# Minibinder design against a Gudongella GNAT family protein

Target, a GNAT family protein from Gudongella: MPSIETERLRLRKFKLSDIGDFYEYSSNPLVGPNAGWDYHRNREEALLLLKNFSNNNEIWAMEHKENSKVIGSIGVHKDRKRDNKGARMLGYVLNPEYWGRGLCTEATLALVKHAFEGMKVSLLSVYHYPDNERSRRVIEKCGFTYEGILRNATVTYDGKICDDLCYSMTWEEYIKIFGKKENK

Starting minibinder: SDDDFDDLDFEARLDRAEAPVAPNAREMVEERGDGRSPEEQEAEISRLASAVRRRLRHYPWPR

The predicted pose of the binder on its target:
């Protein structure tokens, strides 16, 4: 799994020494529930998850270059809504203190490039809950195509049933949008 | 393993994100040294692994 550099971020493998920064954002009650999982109230559970991530080839720590802080994660995972092996799903979380600065869009564009050019995916999918306007804006800015609503798609950690708004980008769309442009 | 989720799950059973959770949970619990019995340790390993696997199934869905 390569490290990926952007203007303001280093996307790298998680390290166990990231536990302080990791617990800070993953225990924030605004982070986990908005991504459909319970926030961490237990440092041991957070450490176990971090240990899993540090040995994982699907998820990157988002290190902010200015202060060397890990401020979130971004990953390319199996898409459980599709049985096509070439289809992968994008996911991310970001520390609320860093929202509104274009950092998630910056990381997402870098992962889109890596997924298509490095991992050779045929399709990259991404989903959000109906009320998550922040995620919708990131997804739209990155050039994903809206596919529709999958009704009653997800049971969240607290038992609520939620729709998924579904987006994707095919390899052909990636090439059309990005294939002849030189970026940074 | 009991990770048989559906009829097309051969590829899903190779979900590498969840595979190391139980071994890592065992290592952490065994390193505690808190005087628990072997039965109590196995129950705690199961609890931790289940809690983290549940989070992995939802994480990092962009919601």
């Amino acid at each position: 799994m390569p490290s990926i550099e952007t203007e303001r971020l280093r996307l790298r493998k998680f390290k166990l020494s990231d536990i302080g920064d990791f617990y800070e954002y993953s225990s924030n009650p605004l982070v986990g529930p908005n991504a459909g999982w319970d926030y961490h109230r237990n440092r041991e559970e957070a450490l176990l998850l971090l240990k899993n991530f540090s040995n994982n080839n699907e998820i990157w720590a988002m290190e902010h270059k200015e202060n060397s802080k890990v401020i979130g994660s971004i990953g390319v995972h199996k898409d459980r809504k599709r049985d096509n092996k070439g289809a992968r799903m994008l996911g991310y979380v970001l520390n609320p203190e860093y929202w509104g600065r274009g950092l998630c869009t910056e990381a997402t564009l870098a992962l889109v490039k890596h997924a298509f050019e490095g991992m050779k995916v045929s399709l990259l999918s991404v989903y959000h809950y109906p009320d998550n306007e922040r995620s919708r804006r990131v997804i739209e800015k990155c050039g994903f195509t809206y596919e529709g609503i999958l009704r009653n798609a997800t049971v969240t950690y607290d038992g609520k049933i939620c729709d998924d708004l579904c987006y994707s980008m095919t390899w052909e769309e990636y090439i059309k949008i990005f294939g002849k442009k030189e970026n940074k | 393993s009991d990770d048989d989720f559906d009829d097309l799950d051969f590829e899903a059973r190779l979900d590498r994100a969840e595979a190391p959770v139980a071994p890592n949970a065992r290592e952490m619990v065994e390193e505690r040294g808190d005087g628990r019995s072997p039965e109590e340790q196995e129950a705690e390993i199961s609890r931790l692994a289940s809690a983290v696997r549940r989070r992995l199934r939802h994480y990092p869905w962009p919601r």

All structures and effects described here were model-based predictions, and none was tested experimentally.

## 1. R55L, P60N

Predicted binding after R55L and P60N remained comparable, and the starting design stayed the parent. In the binder's second helix, leucine traded R55's salt bridges with target D38 and E45 for packing against target H40 and L49. In the C-terminal tail, N60 left target H77 but hydrogen-bonded to target S73. Gains and losses may have cancelled.

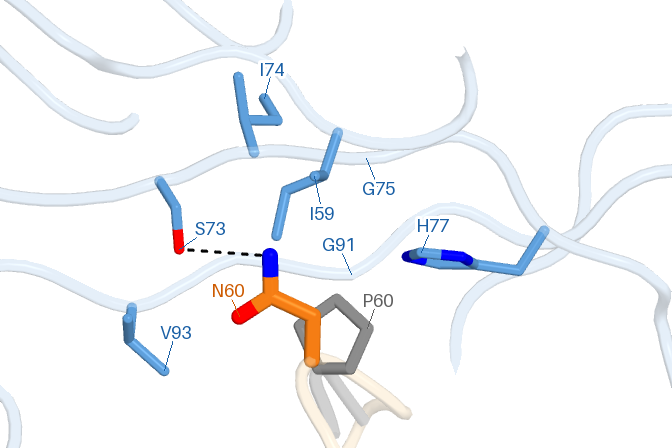
P60N near target S73, H77 and G91, with the old side chain gray, the new one orange and target residues blue. The close-ups each come from a single predicted structure, whose polar contacts are dashed; the text counts only contacts that most of the models share.

## 2. A51R, R55K, Y59I

Predicted affinity with A51R, R55K and Y59I was compromised. In the parent, A51 had grazed target E45, R55 had paired with it, and Y59 had rested against target W37, F53, I59 and V93. The variant could not be placed reliably, so its contacts offered no explanation.

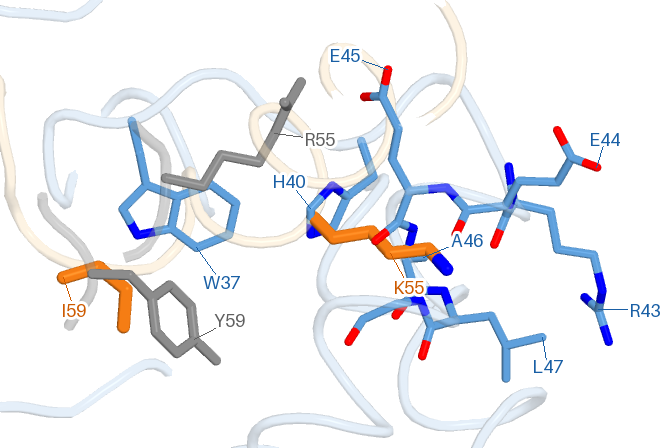
R55K and Y59I laid onto the parent's pose, near target W37, H40 and E45.

## 3. N24D, W61Y, R63G

N24D, W61Y and R63G improved predicted affinity over the parent, and all were carried forward. D24, in the first helix, added a salt bridge to target K51. The pose shifted: where W61 had met only target M89, Y61 also lay against target Y127 and Y129 and hydrogen-bonded to target R80 and D164. G63 gave up arginine's salt bridge with target D164 but made backbone hydrogen bonds to target Y92 and S135. A smaller terminal residue may have let the tail settle, though no mutation was tested alone.

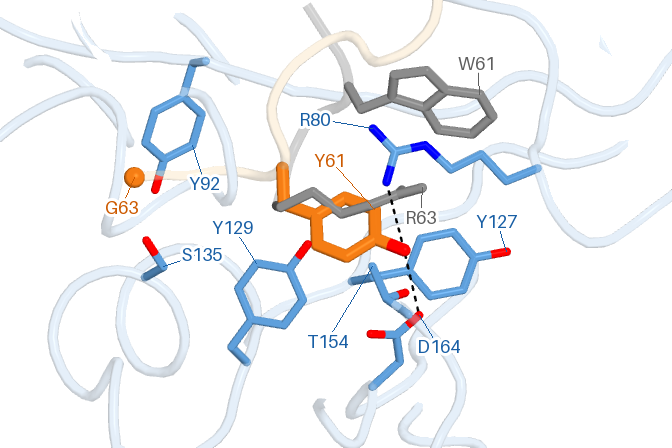
R63G and W61Y near target R80, Y92, Y127 and D164, with the old binder laid onto the new pose.

## 4. R47E, R55M, Y61W

The predicted effect of R47E, R55M and Y61W on binding was unfavorable. No dependable pose emerged, leaving the cause uncertain. The mutations removed both arginines that had paired with target E45, put a negative charge in place of one, and took away Y61's hydrogen-bonding hydroxyl.

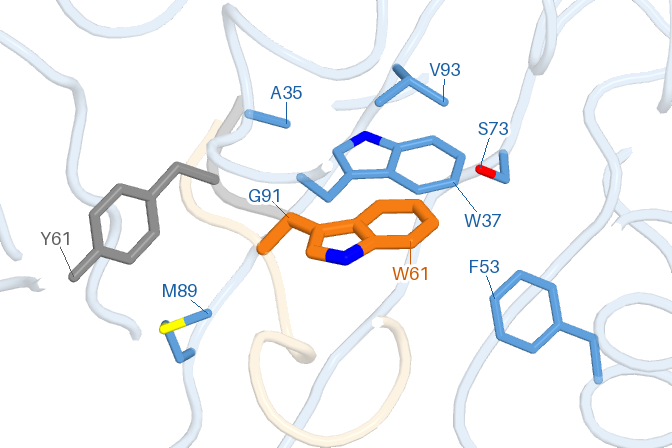
Y61W with target A35, W37, M89 and G91.

## 5. F5W, M28L

The F5W, M28L variant was predicted to bind better and became the parent. Near the binder's N-terminus, W5 reached target N57, where phenylalanine had made no lasting contact. L28 kept methionine's contacts with target E44 and L48 but not L47. The larger ring or the less flexible leucine could have helped.

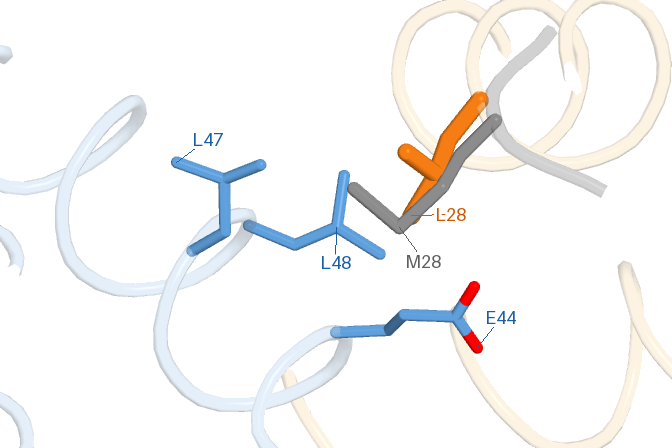
M28L beside target E44, L47 and L48.

## 6. D2N, D24S, H58T

Predicted binding deteriorated after D2N, D24S and H58T. N2 lost a backbone hydrogen bond to target N57, and the short, neutral S24 lost the salt bridge with target K51. Position 58 only brushed the target before and after, so the two polar losses seemed the likelier causes.

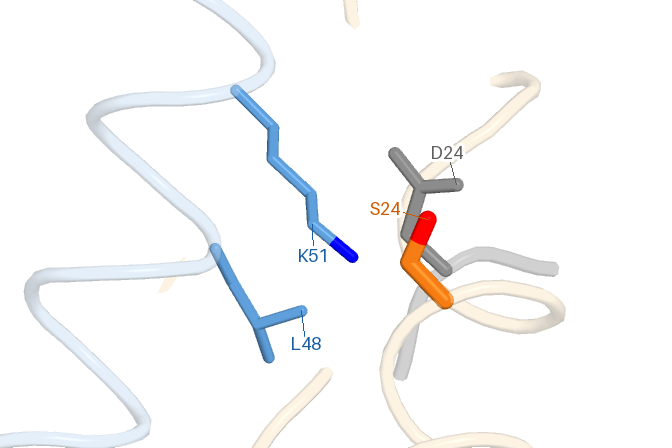
D24S beside target L48 and K51.

## 7. W5Y, R55T, Y61L

With W5Y, R55T and Y61L, predicted affinity was severely compromised. Y5 lost target N57, and T55 stayed against target H40 and L49 without arginine's polar bonds. L61 retained only a contact with target A35, giving up target M89, Y127, Y129, T154 and D164. Lacking both ring and hydroxyl, leucine probably suited this partly aromatic, partly polar pocket poorly.

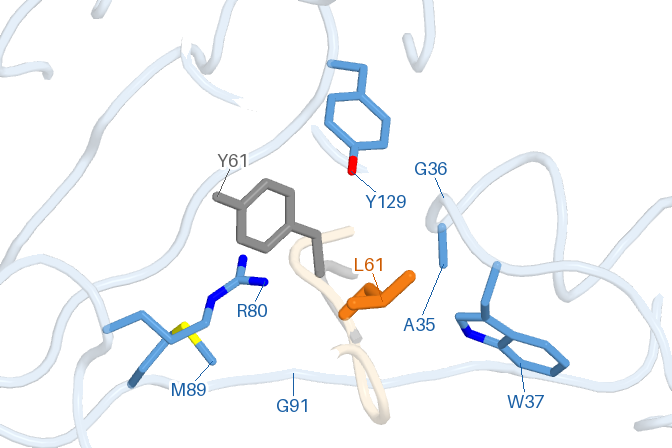
Y61L near target A35, R80, M89 and Y129.

## 8. P20V, D24P, L48I

P20V, D24P and L48I diminished predicted affinity versus the parent. V20 lost a faint contact with target N52, and binder I48 kept target E45 but lost target L48. P24 touched target L48 instead of pairing with target K51, and binder E27 lost its bridge to that lysine too. New salt bridges elsewhere apparently did not compensate.

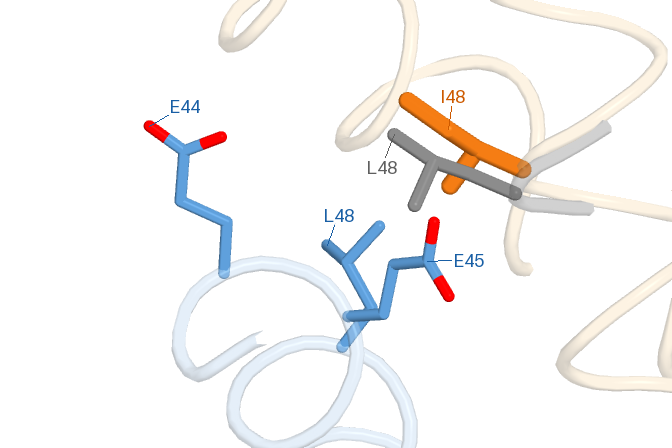
L48I facing target E44, E45 and L48.

## 9. E18S, V52M

The predicted effect of E18S and V52M was strongly unfavorable. Position 18 made no steady contact either way. M52 met target L48 and L49 as valine had, but binder L28, A51 and R55 each lost packing nearby. The longer side chain may have crowded a snug hydrophobic patch.

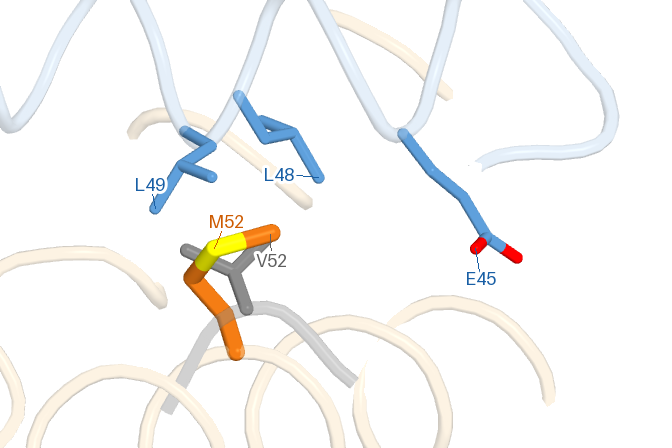
V52M against target E45, L48 and L49.

## 10. V21I, Y59V

The V21I, Y59V variant was predicted to bind better, and both mutations were kept. I21, like valine, only skimmed target N52. V59 preserved the contacts with target H77 and M89 that tyrosine had in this parent, and added a backbone hydrogen bond to target R80. The ring thus appeared dispensable in this pose.

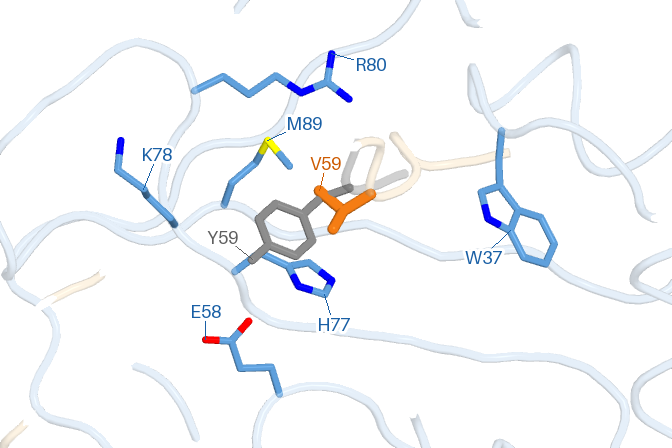
Y59V near target H77, R80 and M89.

## 11. D4E, D7N, A17S

After D4E, D7N and A17S, predicted binding deteriorated. Position 4 stayed clear of the target, position 7 still grazed target K85, and S17 kept the backbone hydrogen bond to target N52. These local contacts did not explain the decline, although binder D2, F10 and R55 lost interactions with target N57, R88 and D38, respectively.

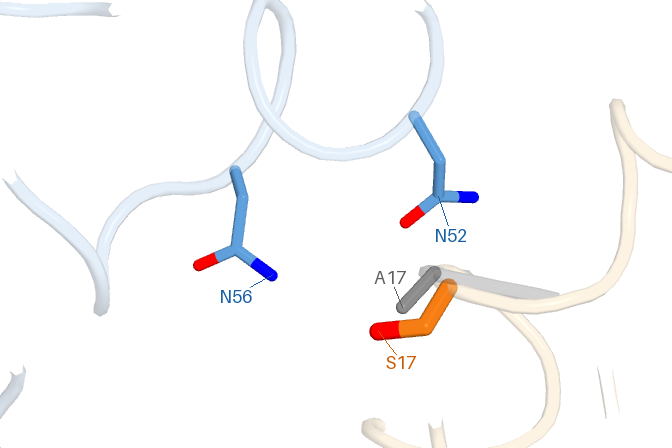
A17S beside target N52 and N56.

## 12. D9S, E30L, P60G

Predicted affinity was essentially unaltered by D9S, E30L and P60G, and the parent stood. S9 came lightly against target K78 and D83, while position 30 stayed out of the interface. G60 exchanged proline's packing with target W37 and V93 for glancing contacts around target G91. A new salt bridge from binder D7 to target K85 may have offset the losses.

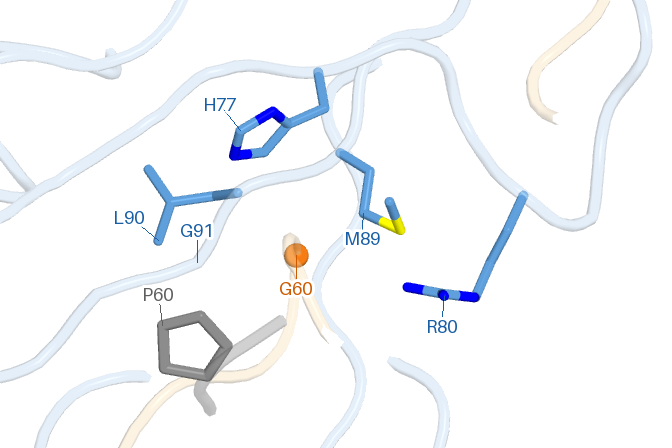
P60G near target H77, M89 and G91, with the old binder laid onto the new pose.

## 13. A17S, P60G

A17S with P60G sharply diminished predicted affinity versus the parent. The pose shifted, S17 lost the hydrogen bond to target N52, and G60 again made only light contacts. Since design 12 had tolerated P60G and design 11 had also declined with A17S, suspicion fell on the serine, which favors helices less than alanine, or on the combination.

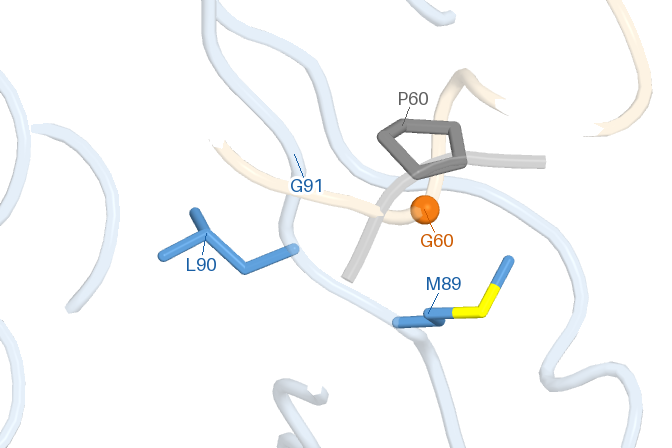
P60G near target M89, L90 and G91, with the old binder laid onto the new pose.

## 14. D7N, P60G

D7N and P60G had little predicted effect on binding and were not kept. N7 turned a marginal contact with target K85 into a hydrogen bond, while G60 again lost target W37 and V93. The contrast with design 13 strengthened the case against A17S.

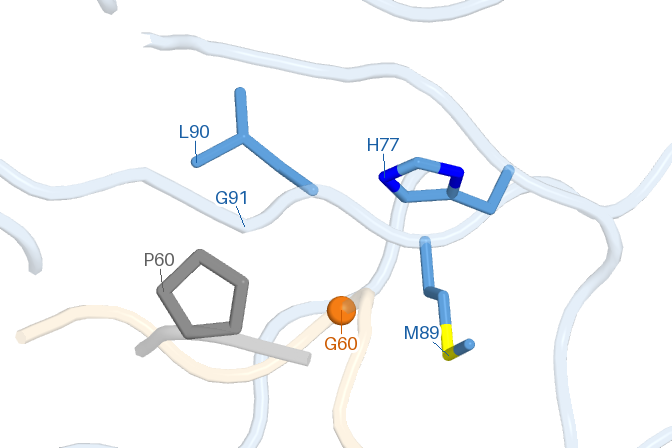
P60G near target H77, M89 and G91, with the old binder laid onto the new pose.

## 15. R32H, V52Y, R55H

The R32H, V52Y, R55H variant was predicted to bind far worse, and its position on the target was unresolved. Histidine, shorter and mostly neutral, was unlikely to reproduce the salt bridges from R32 to target E44 or from R55 to target D38 and E45. Tyrosine may also have overfilled the site at target L48 and L49, as suspected for methionine.

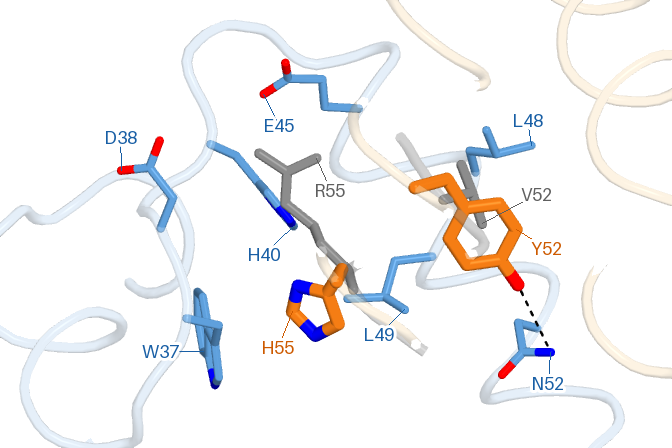
R55H and V52Y near target D38, E45, L48 and L49.

## 16. P20Q, R55T

Predicted binding improved after P20Q and R55T, making this design the parent. Q20 made no steady contact, but replacing proline may have eased the first helix. T55 sat against target W37 and L49, shedding arginine's salt bridges along with its possible repulsion from target R41. Elsewhere, binder D7 paired with target K85 and binder F10 met target R80. R55T had also appeared in design 7, so that drop probably reflected its companion mutations or the different parent.

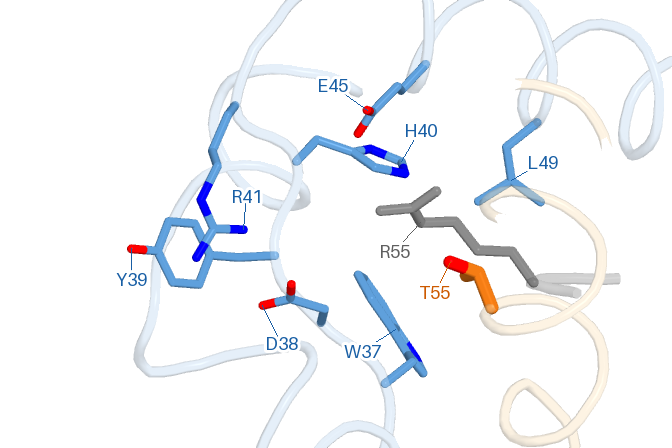
R55T near target W37, D38, R41, E45 and L49.

## 17. D9W, R47I

Predicted affinity with D9W and R47I was badly compromised. W9 lost aspartate's slight contact with target K78, and I47 lost the salt bridge to target E45. With R55 already replaced, this plausibly left that glutamate without a charged partner, while neither new hydrophobic side chain found steady packing on the target.

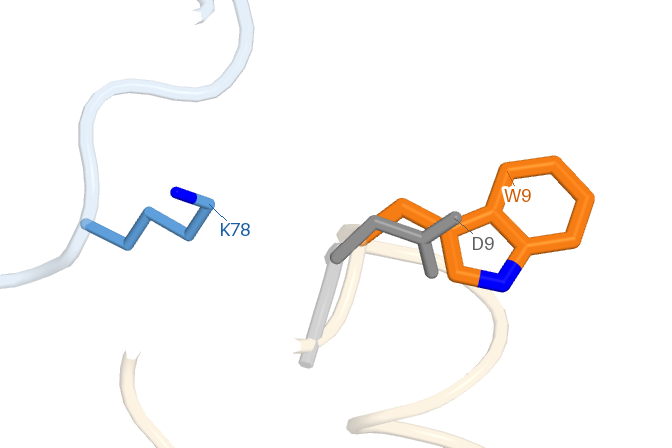
D9W near target K78.

## 18. R13Q, P60G

R13Q and P60G roughly retained the parent's predicted affinity and were not adopted. Q13 stayed against target K78, losing both a salt bridge with target E58 and a like-charge pairing with the lysine, changes that may have balanced. G60 loosened the contacts with target H77, M89 and G91, while binder Y61 gained a backbone hydrogen bond to target Y92.

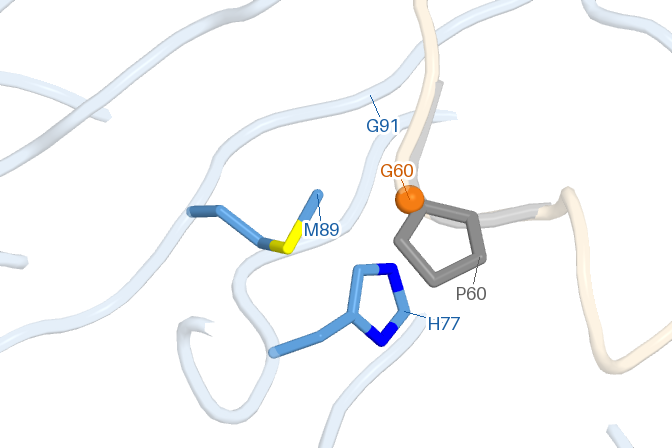
P60G near target H77, M89 and G91.

## Final design

Design 16 was the best overall, with a confidently modelled interface and far better predicted binding than the start. It carried F5W, P20Q, V21I, N24D, M28L, R55T, Y59V, W61Y and R63G.

Final sequence: SDDDWDDLDFEARLDRAEAQIAPDARELVEERGDGRSPEEQEAEISRLASAVRRTLRHVPYPG

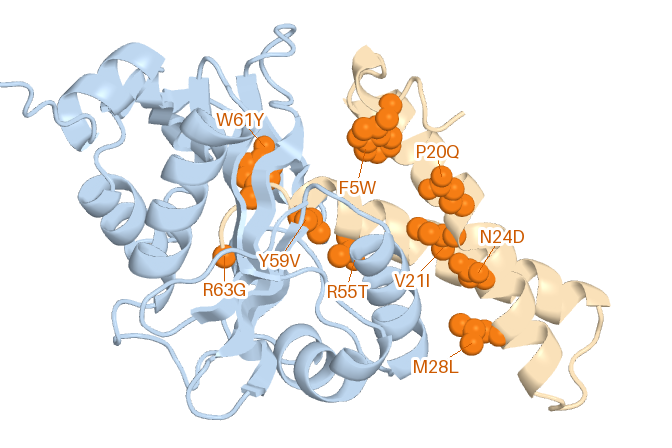
The final complex, with the target pale blue, the binder pale orange and side chains differing from the start as orange spheres.

## What the predictions favored

Because mutations always came in groups, these preferences were inferred. The predictions favored aliphatic side chains at binder positions 21, 28, 48, 52 and 56, covering target L48 and L49. Complementary charges bordered this patch: binder D24 for target K51, R32 for target E44 and R47 for target E45. Position 55 did not need a charge, and threonine served against target W37 and L49.

Toward the C-terminus, the predictions favored valine at binder position 59 and tyrosine at 61, with its ring among target M89, Y127 and Y129 and its hydroxyl near target T154 and D164. Binder P62 and a small G63 held the tail against target Y92 and N132, while position 60 usually tolerated glycine.

Changes to avoid, on these predictions, were larger residues at binder position 52, leucine or tryptophan in place of Y61, serine at 17, and loss of the charges at 24 and 47.